Engineer: The target is lysozyme from Lysobacter: MLLLAAGLIRPWEGVRYTPYVDPVGVLTVCYGSTKNVDPNRKYTKAECQARLDADMREADAAVRRCVAREMPDGVRAALISLTFNVGPKPVCVGSPGKFARAGDWPNTCKSLELYKYAGGRVYRGLVLRRADERRVCEQGLR

The starting antibody Fv is: VH: QVQLVQSGAEVKKPGASVKVSCKASGYGVLKKVIHWVRQAPGQGLEYMGWILQKYGLINYAQKFQGRVTMTRDTSISTVYMEVRRLRSDDTAVYYCATLAPLSDVWGQGTLVTVSS VL: DIVMTQSPSSLSASVGDRVTITCRASQNVSNELHWYQHEPGKAPKLLIYAASSLQGGVTSRFSGSGSGTDFTLTISTLQPEDFATYYCLQAQTLIYTFGGGTKVDIK

In silico complex, binder last:
């Protein structure tokens, strides 16, 4: 399940071993990691993997806390990936969490597409990312 | 919405120092990197460096290393940029800015004039 | 620090002309190249980010292309309000670098 989430996250996040400032002005490194970033060093592959694992576990903890029920592996992986990208609010107080708490997996997966905005505008990269997450989300629903 | 408001124009003599302030307001501003940029009369935009308030992290462009000091006061969400041992070619408008595509905000600029 | 070489430094053009402005980076900056418009008395305004993405609220007369080291800003049909100085900005490294600027004078 975390491997399935990593498979969604890695291609969309990419990896940068040297710190950078992201499109909203936040100091970032590795697979989109923003905690305790030292701008004056290069990070190793192992350090970036450890940061990815920690950030995925944090996202999974938020998903488990806010949707306290068993769910299909693809649904859980998609919610982890969404939470990793945009934070826990969609799962904890938004439509994806609401549908997931009700066990409505089809609408859980469809609702991922709501999260395609940055700065009030639709971004093609977010549209494509949400579609990839929806595809994985829906795979286990047959 | 992020806003950046700068201190007013200053006139200084060569050899003095100047400290320009930039007050940031809005959601998450302590975690956003704030950049400093200047423009001398008849010249292009020149990048000076950046500061991150939350962690006190700072980087200077090579040209300004050793003469420029950036500081912050997180309690009033304000960053400062100081140029020491001013020369006439430090006469410029100094800007603070976010320089982020999804949050591109500039202060109004601060004219610093260095004349004898 | 990465050096950005922008050309031309100035140009004169008529309303309706197609204008192209180039930037060359001293090393690979991937697509982390942004274009700014700067009018006297105003703060710079972002036009194009990530080499080719149009900023919200910016007219589609502006477009950007390129990657790596060579980048182009194009104004398809020059208008009177496009009188300004244009700058590229690389943001690939933590220390950003502006190009020298291109002043566009409208005949």
């Amino acid at each position: 399940m975390l491997l399935l989430a990593a498979g969604l996250i890695r291609p969309w996040e990419g990896v940068r071993y040297t710190p950078y400032v992201d499109p909203v002005g936040v100091l970032t490194v590795c697979y989109g990691s923003t905690k305790n970033v030292d701008p004056n060093r290069k990070y190793t592959k192992a350090e970036c993997q450890a940061r990815l694992d920690a950030d995925m576990r944090e996202a999974d903890a938020a998903v488990r806390r806010c949707v306290a029920r068993e769910m299909p592996d693809g649904v859980r992986a998609a919610l982890i990936s969404l939470t990793f990208n945009v934070g826990p609010k969609p799962v904890c107080v938004g439509s994806p969490g609401k549908f997931a708490r009700a066990g409505d997996w089809p609408n859980t997966c469809k609702s991922l597409e709501l999260y395609k905005y940055a700065g009030g505008r639709v971004y093609r990269g977010l549209v494509l990312r949400r579609a990839d997450e929806r595809r994985v989300c829906e795979q286990g629903l047959r | 919405q992020v806003q950046l408001v700068q201190s007013g124009a200053e006139v200084k003599k060569p050899g003095a120092s100047v400290k320009v302030s930039c007050k940031a307001s809005g959601y998450g501003v302590l975690k956003k990197v704030i950049h400093w940029v200047r423009q001398a009369p008849g010249q292009g935009l020149e990048y000076m460096g950046w500061i991150l308030q939350k962690y006190g992290l700072i980087n200077y462009a090579q040209k300004f290393q050793g003469r420029v000091t950036m500081t912050r006061d997180t309690s009033i969400s304000t960053v400062y940029m100081e140029v020491r041992r001013l020369r006439s070619d430090d006469t410029a408008v100094y800007y603070c800015a976010t320089l982020a595509p999804l949050s591109d905000v500039w202060g109004q600029g601060t004219l610093v004039t260095v004349s004898s | 620090d990465i050096v950005m070489t922008q050309s031309p430094s100035s140009l004169s053009a008529s309303v309706g002309d197609r204008v192209t402005i180039t930037c060359r980076a001293s090393q690979n900056v991937s697509n982390e190249l942004h274009w700014y418009q700067h009018e006297p008395g105003k703060a710079p305004k972002l036009l194009i980010y990530a080499a080719s993405s149009l900023q919200g609220g910016v007219t589609s007369r502006f477009s950007g292309s390129g990657s790596g080291t060579d980048f182009t800003l194009t104004i398809s049909t020059l208008q009177p309000e496009d009188f300004a100085t244009y700058y590229c900005l690389q943001a690939q490294t933590l220390i950003y670098t502006f190009g020298g600027g291109t002043k566009v004078d409208i005949k």

Analyst: Every structure and outcome here is computed, and none is measured.

Engineer: Numbering each chain sequentially, with H: for heavy, L: for light and no prefix for the target, what do H:Lys31Thr in CDR-H1 and H:Leu52Ser in CDR-H2 do?

Analyst: This mutant is far less likely to bind, by the model. In the parent sequence, H:Lys31 grazes Gly25 and Val26, while H:Leu52 rests against Leu27. Small, polar serine may give up that hydrophobic contact, but the mutant has no reliable pose, and either replacement could be responsible.

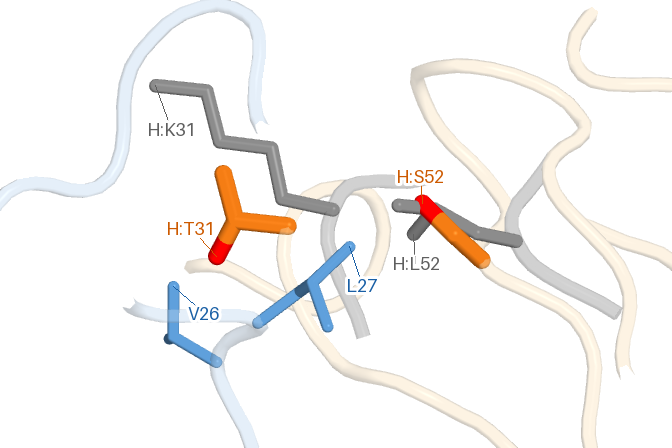
H:Lys31Thr and H:Leu52Ser near Val26 and Leu27, with old side chains gray, new ones orange and target residues blue. Only one of the repeated predictions is pictured each time, with dashes for its possible hydrogen bonds; the description keeps to bonds found in a majority of the models.

Engineer: What about H:Val33Ala in CDR-H1?

Analyst: The calculation strongly disfavors it. H:Val33 lies against Val21 and shares a backbone hydrogen bond with Gly25. The alanine mutant cannot be placed confidently. Since alanine has the same backbone groups, the likely cost is lost nonpolar bulk.

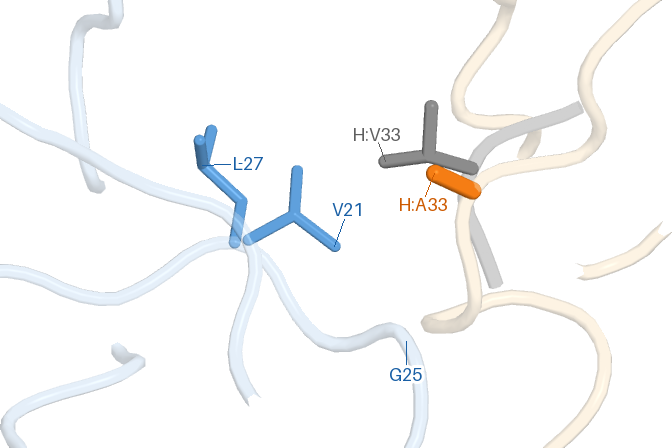
H:Val33Ala beside target Val21, Gly25 and Leu27.

Engineer: And H:Val33Ile with L:Leu94Asp in CDR-L3?

Analyst: That pair is expected to hurt badly. L:Leu94 nestles against Pro19, Tyr20 and Pro39, a largely nonpolar patch where burying a carboxylate should be costly. Isoleucine also enlarges the side chain beside Val21. No dependable pose emerges, and the two effects cannot be separated.

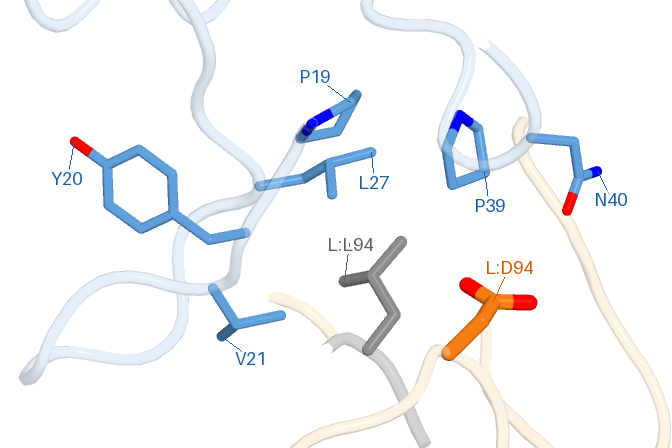
L:Leu94Asp with the target around Pro19, Tyr20 and Pro39.

Engineer: How does L:Tyr96Asp, also in CDR-L3, fare?

Analyst: By the model, binding becomes much less likely. L:Tyr96 only brushes Val21, and the mutant's placement is uncertain, so the contacts do not explain such a large effect. The ring may support the surrounding loops, or the negative charge may be unwelcome.

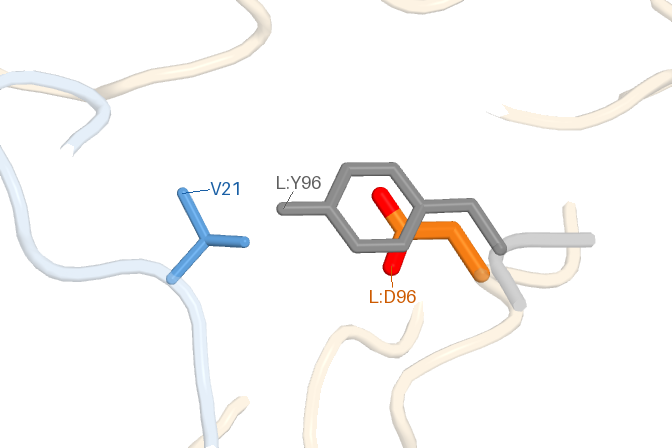
L:Tyr96Asp next to target Val21.

Engineer: What if H:Val33Ile comes with H:Ala100Val in CDR-H3 and L:Glu32Leu in CDR-L1?

Analyst: The combination is heavily disfavored by the calculation. In the parent sequence, H:Val33 meets Val21, H:Ala100 sits against Val24, and L:Glu32 just reaches Arg16. Larger branched side chains might crowd the target's valines, but there is no trustworthy pose to show it, and no single replacement can be blamed.

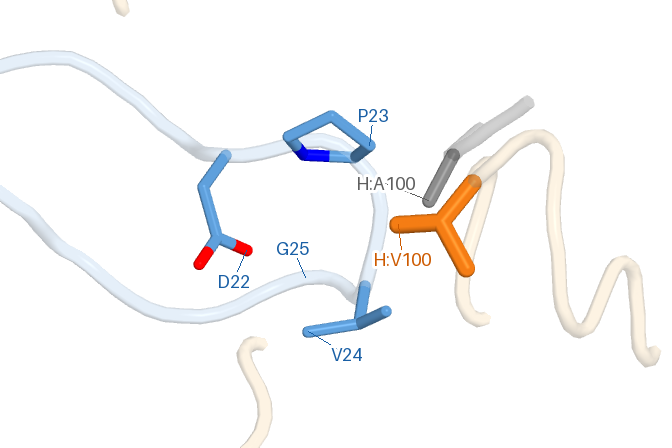
H:Ala100Val beside target Asp22, Pro23, Val24 and Gly25.

Engineer: What comes of H:Leu102Phe in CDR-H3 with L:Gln92Leu in CDR-L3?

Analyst: The mutant is about as likely to bind, by the model, so the parent sequence stays. Phenylalanine keeps leucine's backbone hydrogen bond with Pro23 and its contacts with Pro23, Val24 and Tyr123, and also reaches Ala118. L:Leu92 loses the backbone hydrogen bond to Arg16 and only skims Arg16 and Tyr20. A gain and a loss may cancel, or both may matter little.

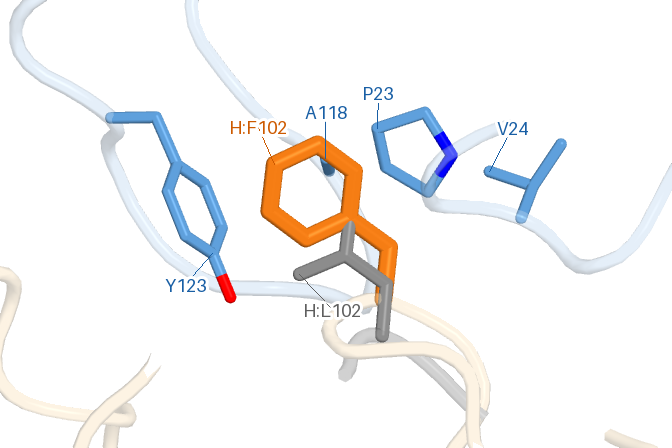
H:Leu102Phe among target Pro23, Val24, Ala118 and Tyr123.

Engineer: What does H:Val33Leu do?

Analyst: It is expected to help, and this mutant becomes the parent sequence. The backbone bond with Gly25 persists while the side chain trades Val21 for Leu27. Leucine's longer hydrophobic reach probably suits this spot, consistent with alanine's poor result. Elsewhere, H:Tyr55 settles against Asn36 and L:Leu94 against Leu27, while H:Leu102 leaves Tyr123 and L:Gln92 loses its bond to Arg16.

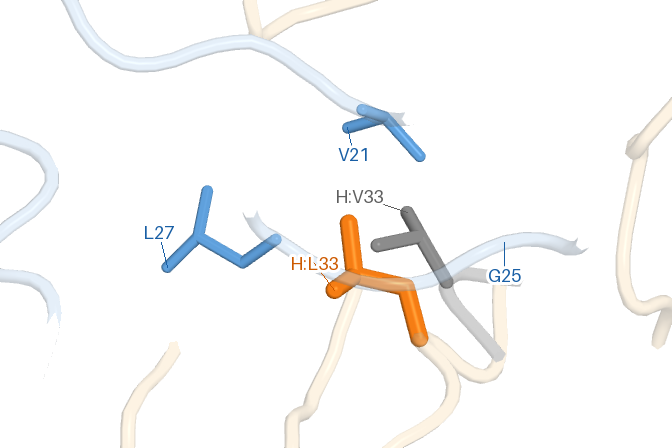
H:Val33Leu beside target Val21, Gly25 and Leu27.

Engineer: From there, what about H:Leu33Gln, H:Tyr55Asn in CDR-H2 and L:Leu54Gln in CDR-L2?

Analyst: The model makes this mutant far less likely to bind, and gives it no convincing pose. Glutamine puts a polar amide where H:Leu33 meets Leu27. Asparagine shortens H:Tyr55, which lies against Asn36 and hydrogen-bonds to its backbone. L:Leu54 has only a glancing contact with Arg121. The heavy-chain replacements seem the likelier causes, though neither is isolated.

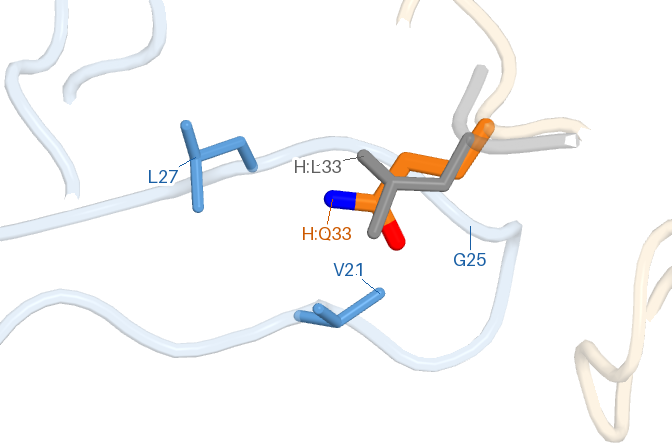
H:Leu33Gln laid onto the parent sequence's pose, near target Val21, Gly25 and Leu27.

Engineer: And H:Ala100Gly?

Analyst: It is expected to hurt greatly. Glycine removes the methyl group that touches Val24 and may also loosen CDR-H3. Either could explain the result, though the mutant's binding geometry is unresolved.

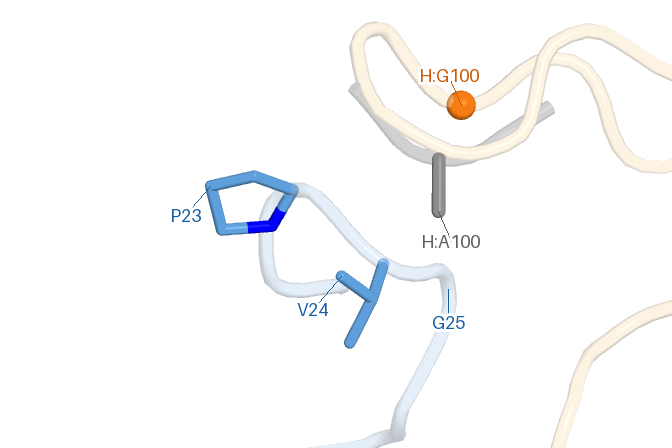
H:Ala100Gly near target Pro23, Val24 and Gly25.

Engineer: How about H:Leu30Thr in CDR-H1 with H:Asn59Gln in CDR-H2?

Analyst: The calculation favors the pair, and both enter the parent sequence. Neither leucine nor threonine at H:30 touches the target consistently. Nor does H:Asn59, but glutamine, a methylene longer, hydrogen-bonds to Asn40. That reach is a plausible explanation, although an indirect contribution from H:Thr30 remains possible.

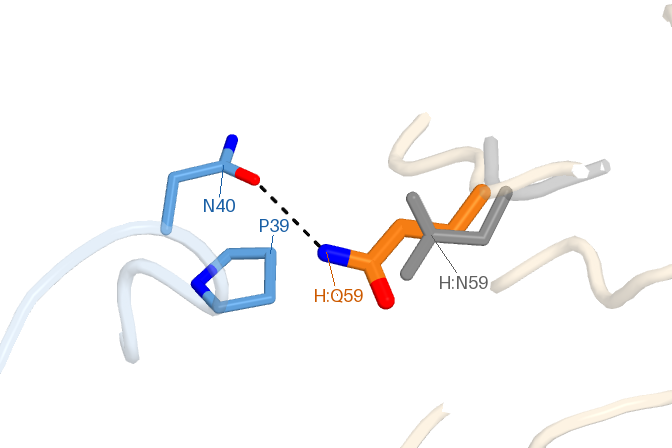
H:Asn59Gln beside target Pro39 and Asn40.

Engineer: What happens with H:Tyr55Met and L:Leu94Thr?

Analyst: This mutant is less likely to bind, by the model. Methionine lacks tyrosine's hydroxyl, loses the bond to the Asn36 backbone and hardly meets that residue. Threonine keeps Pro19 and Tyr20 but gives up Leu27 and Pro39, and H:Leu52 also leaves Leu27. H:Leu33 picks up Val21, and H:Gln59 touches Pro39 and bonds to its backbone, apparently without making up the difference.

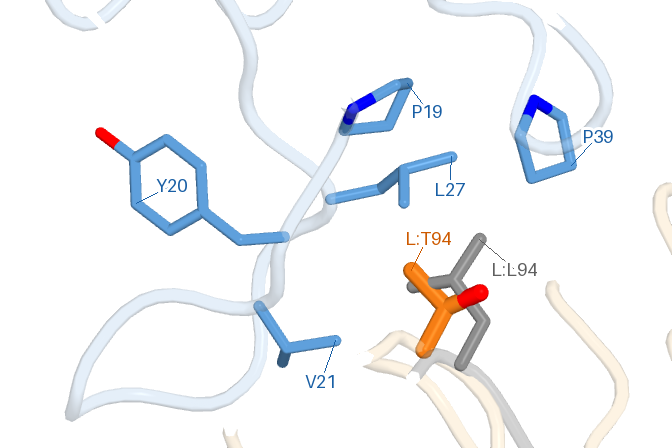
L:Leu94Thr among target Pro19, Tyr20, Val21, Leu27 and Pro39.

Engineer: And H:Ser103Phe in CDR-H3, together with L:Glu32Leu and L:Leu94Val?

Analyst: They are expected to hurt, so none is kept. Phenylalanine leans on Val24, where serine merely grazes Pro23 and Val24. Neither residue at L:32 makes a lasting contact. Valine at L:94 retains Pro39 but loses Pro19, Tyr20 and Leu27. Meanwhile, H:Leu33 shifts from Leu27 to Val21, and H:Gln59 gains contact with Pro39 as H:Leu57 loses it. Shortening L:Leu94 is a reasonable suspect, but it is not isolated here.

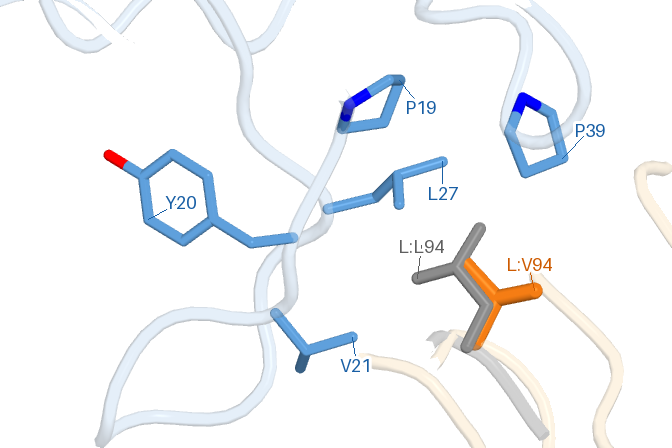
L:Leu94Val among target Pro19, Tyr20, Val21, Leu27 and Pro39.

Engineer: What do H:Tyr55Arg, L:Leu94Gly and L:Tyr96Arg do together?

Analyst: They are strongly disfavored by the calculation. H:Arg55 stays against Asn36, with its hydrogen bond now going to the Val37 backbone. L:Arg96 meets Val21 more fully than tyrosine, and L:Glu32 gains a salt bridge with Arg16. However, L:Gly94 abandons leucine's whole patch, and H:Leu33 and H:Leu52 both lose Leu27. The new contacts seem unable to offset the lost hydrophobic packing.

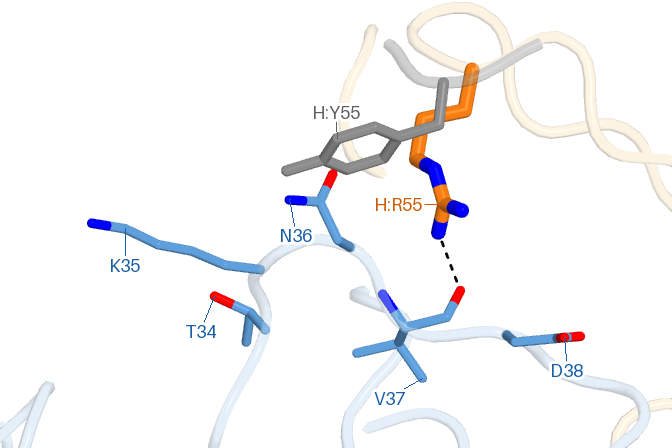
H:Tyr55Arg along the target stretch from Thr34 to Asp38.

Engineer: What about H:Tyr55Arg with H:Ser103Phe and L:Gln92Trp?

Analyst: By the model, this mutant is more likely to bind, and it becomes the parent sequence. Arginine again lies along Asn36 and bonds to the Val37 backbone, as suits a long hydrogen-bond donor. Phenylalanine again covers Val24. Where glutamine scarcely reaches Arg16, L:Trp92 rests against it and restores the backbone hydrogen bond; broad aromatic rings often pair well with arginine.

Elsewhere, H:Gln59 bonds to the Pro39 backbone, H:Leu102 and framework residue L:Tyr49 meet Tyr123, and H:Leu52 leaves Leu27. No replacement earns the credit alone. Both heavy-chain replacements also occur in disfavored mutants that lack L:Leu94, which suggests that keeping it matters.

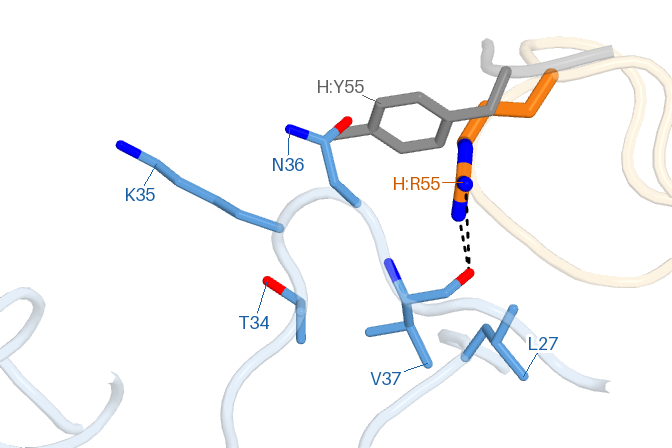
H:Tyr55Arg near target Leu27, Thr34, Lys35, Asn36 and Val37.

Engineer: And L:Leu94Gly by itself?

Analyst: It is expected to hurt severely, so leucine stays. Glycine loses Pro19, Tyr20, Leu27 and Pro39. H:Leu33 also parts from Leu27, and H:Gln59 loses its bond to the Pro39 backbone. This isolates the position, and suggests that L:Leu94 both covers its own patch and helps seat the heavy chain.

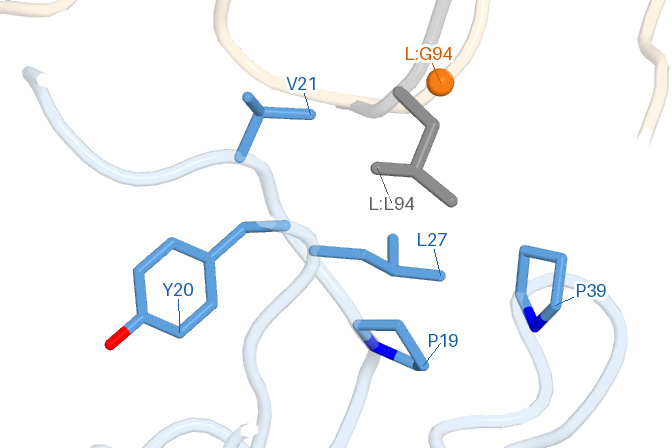
L:Leu94Gly among target Pro19, Tyr20, Val21, Leu27 and Pro39.

Engineer: Which design comes out best overall?

Analyst: The one carrying H:Leu30Thr, H:Val33Leu, H:Tyr55Arg, H:Asn59Gln, H:Ser103Phe and L:Gln92Trp. By the model, it is far more likely to bind than the start, and its interface is predicted with moderate confidence.

Its sequence is: VH: QVQLVQSGAEVKKPGASVKVSCKASGYGVTKKLIHWVRQAPGQGLEYMGWILQKRGLIQYAQKFQGRVTMTRDTSISTVYMEVRRLRSDDTAVYYCATLAPLFDVWGQGTLVTVSS VL: DIVMTQSPSSLSASVGDRVTITCRASQNVSNELHWYQHEPGKAPKLLIYAASSLQGGVTSRFSGSGSGTDFTLTISTLQPEDFATYYCLQAWTLIYTFGGGTKVDIK

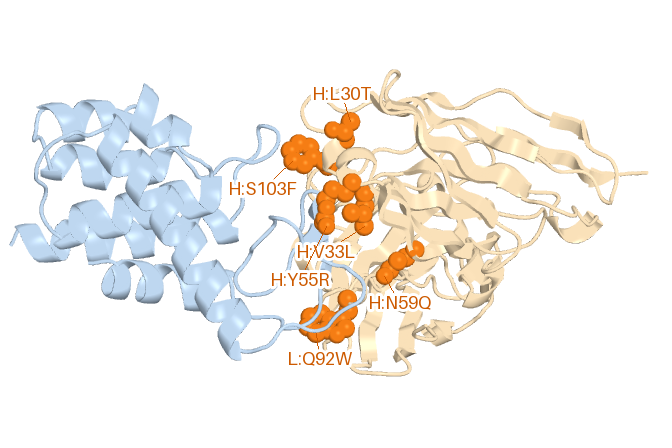
The whole final complex, with the target pale blue, the binder pale orange and side chains that differ from the start as orange spheres.

Engineer: So what does this target want from a binder?

Analyst: The predictions favor hydrophobic coverage of the stretch from Pro19 to Leu27, together with Pro39. The clearest preferences, from single replacements, are leucine at L:94, leucine at H:33, alanine over glycine at H:100 and tyrosine over aspartate at L:96. H:Trp50 and H:Leu57 on Pro39, H:Pro101 on Pro23 and H:Lys32 bonding to the Val24 backbone also belong to the modelled interface, though alternatives are untested. H:Leu102 spans Pro23, Val24 and Tyr123, and phenylalanine appears tolerable there.

Around that core, the predictions favor long hydrogen-bonding side chains at H:55 and H:59, facing Asn36 to Asn40, and aromatic rings at H:103 and L:92, facing Val24 and Arg16 respectively. That support comes only from combined replacements. The predictions argue against trimming away nonpolar bulk at H:33, H:100 or L:94 and, less directly, against polar or charged residues at H:33 and L:94.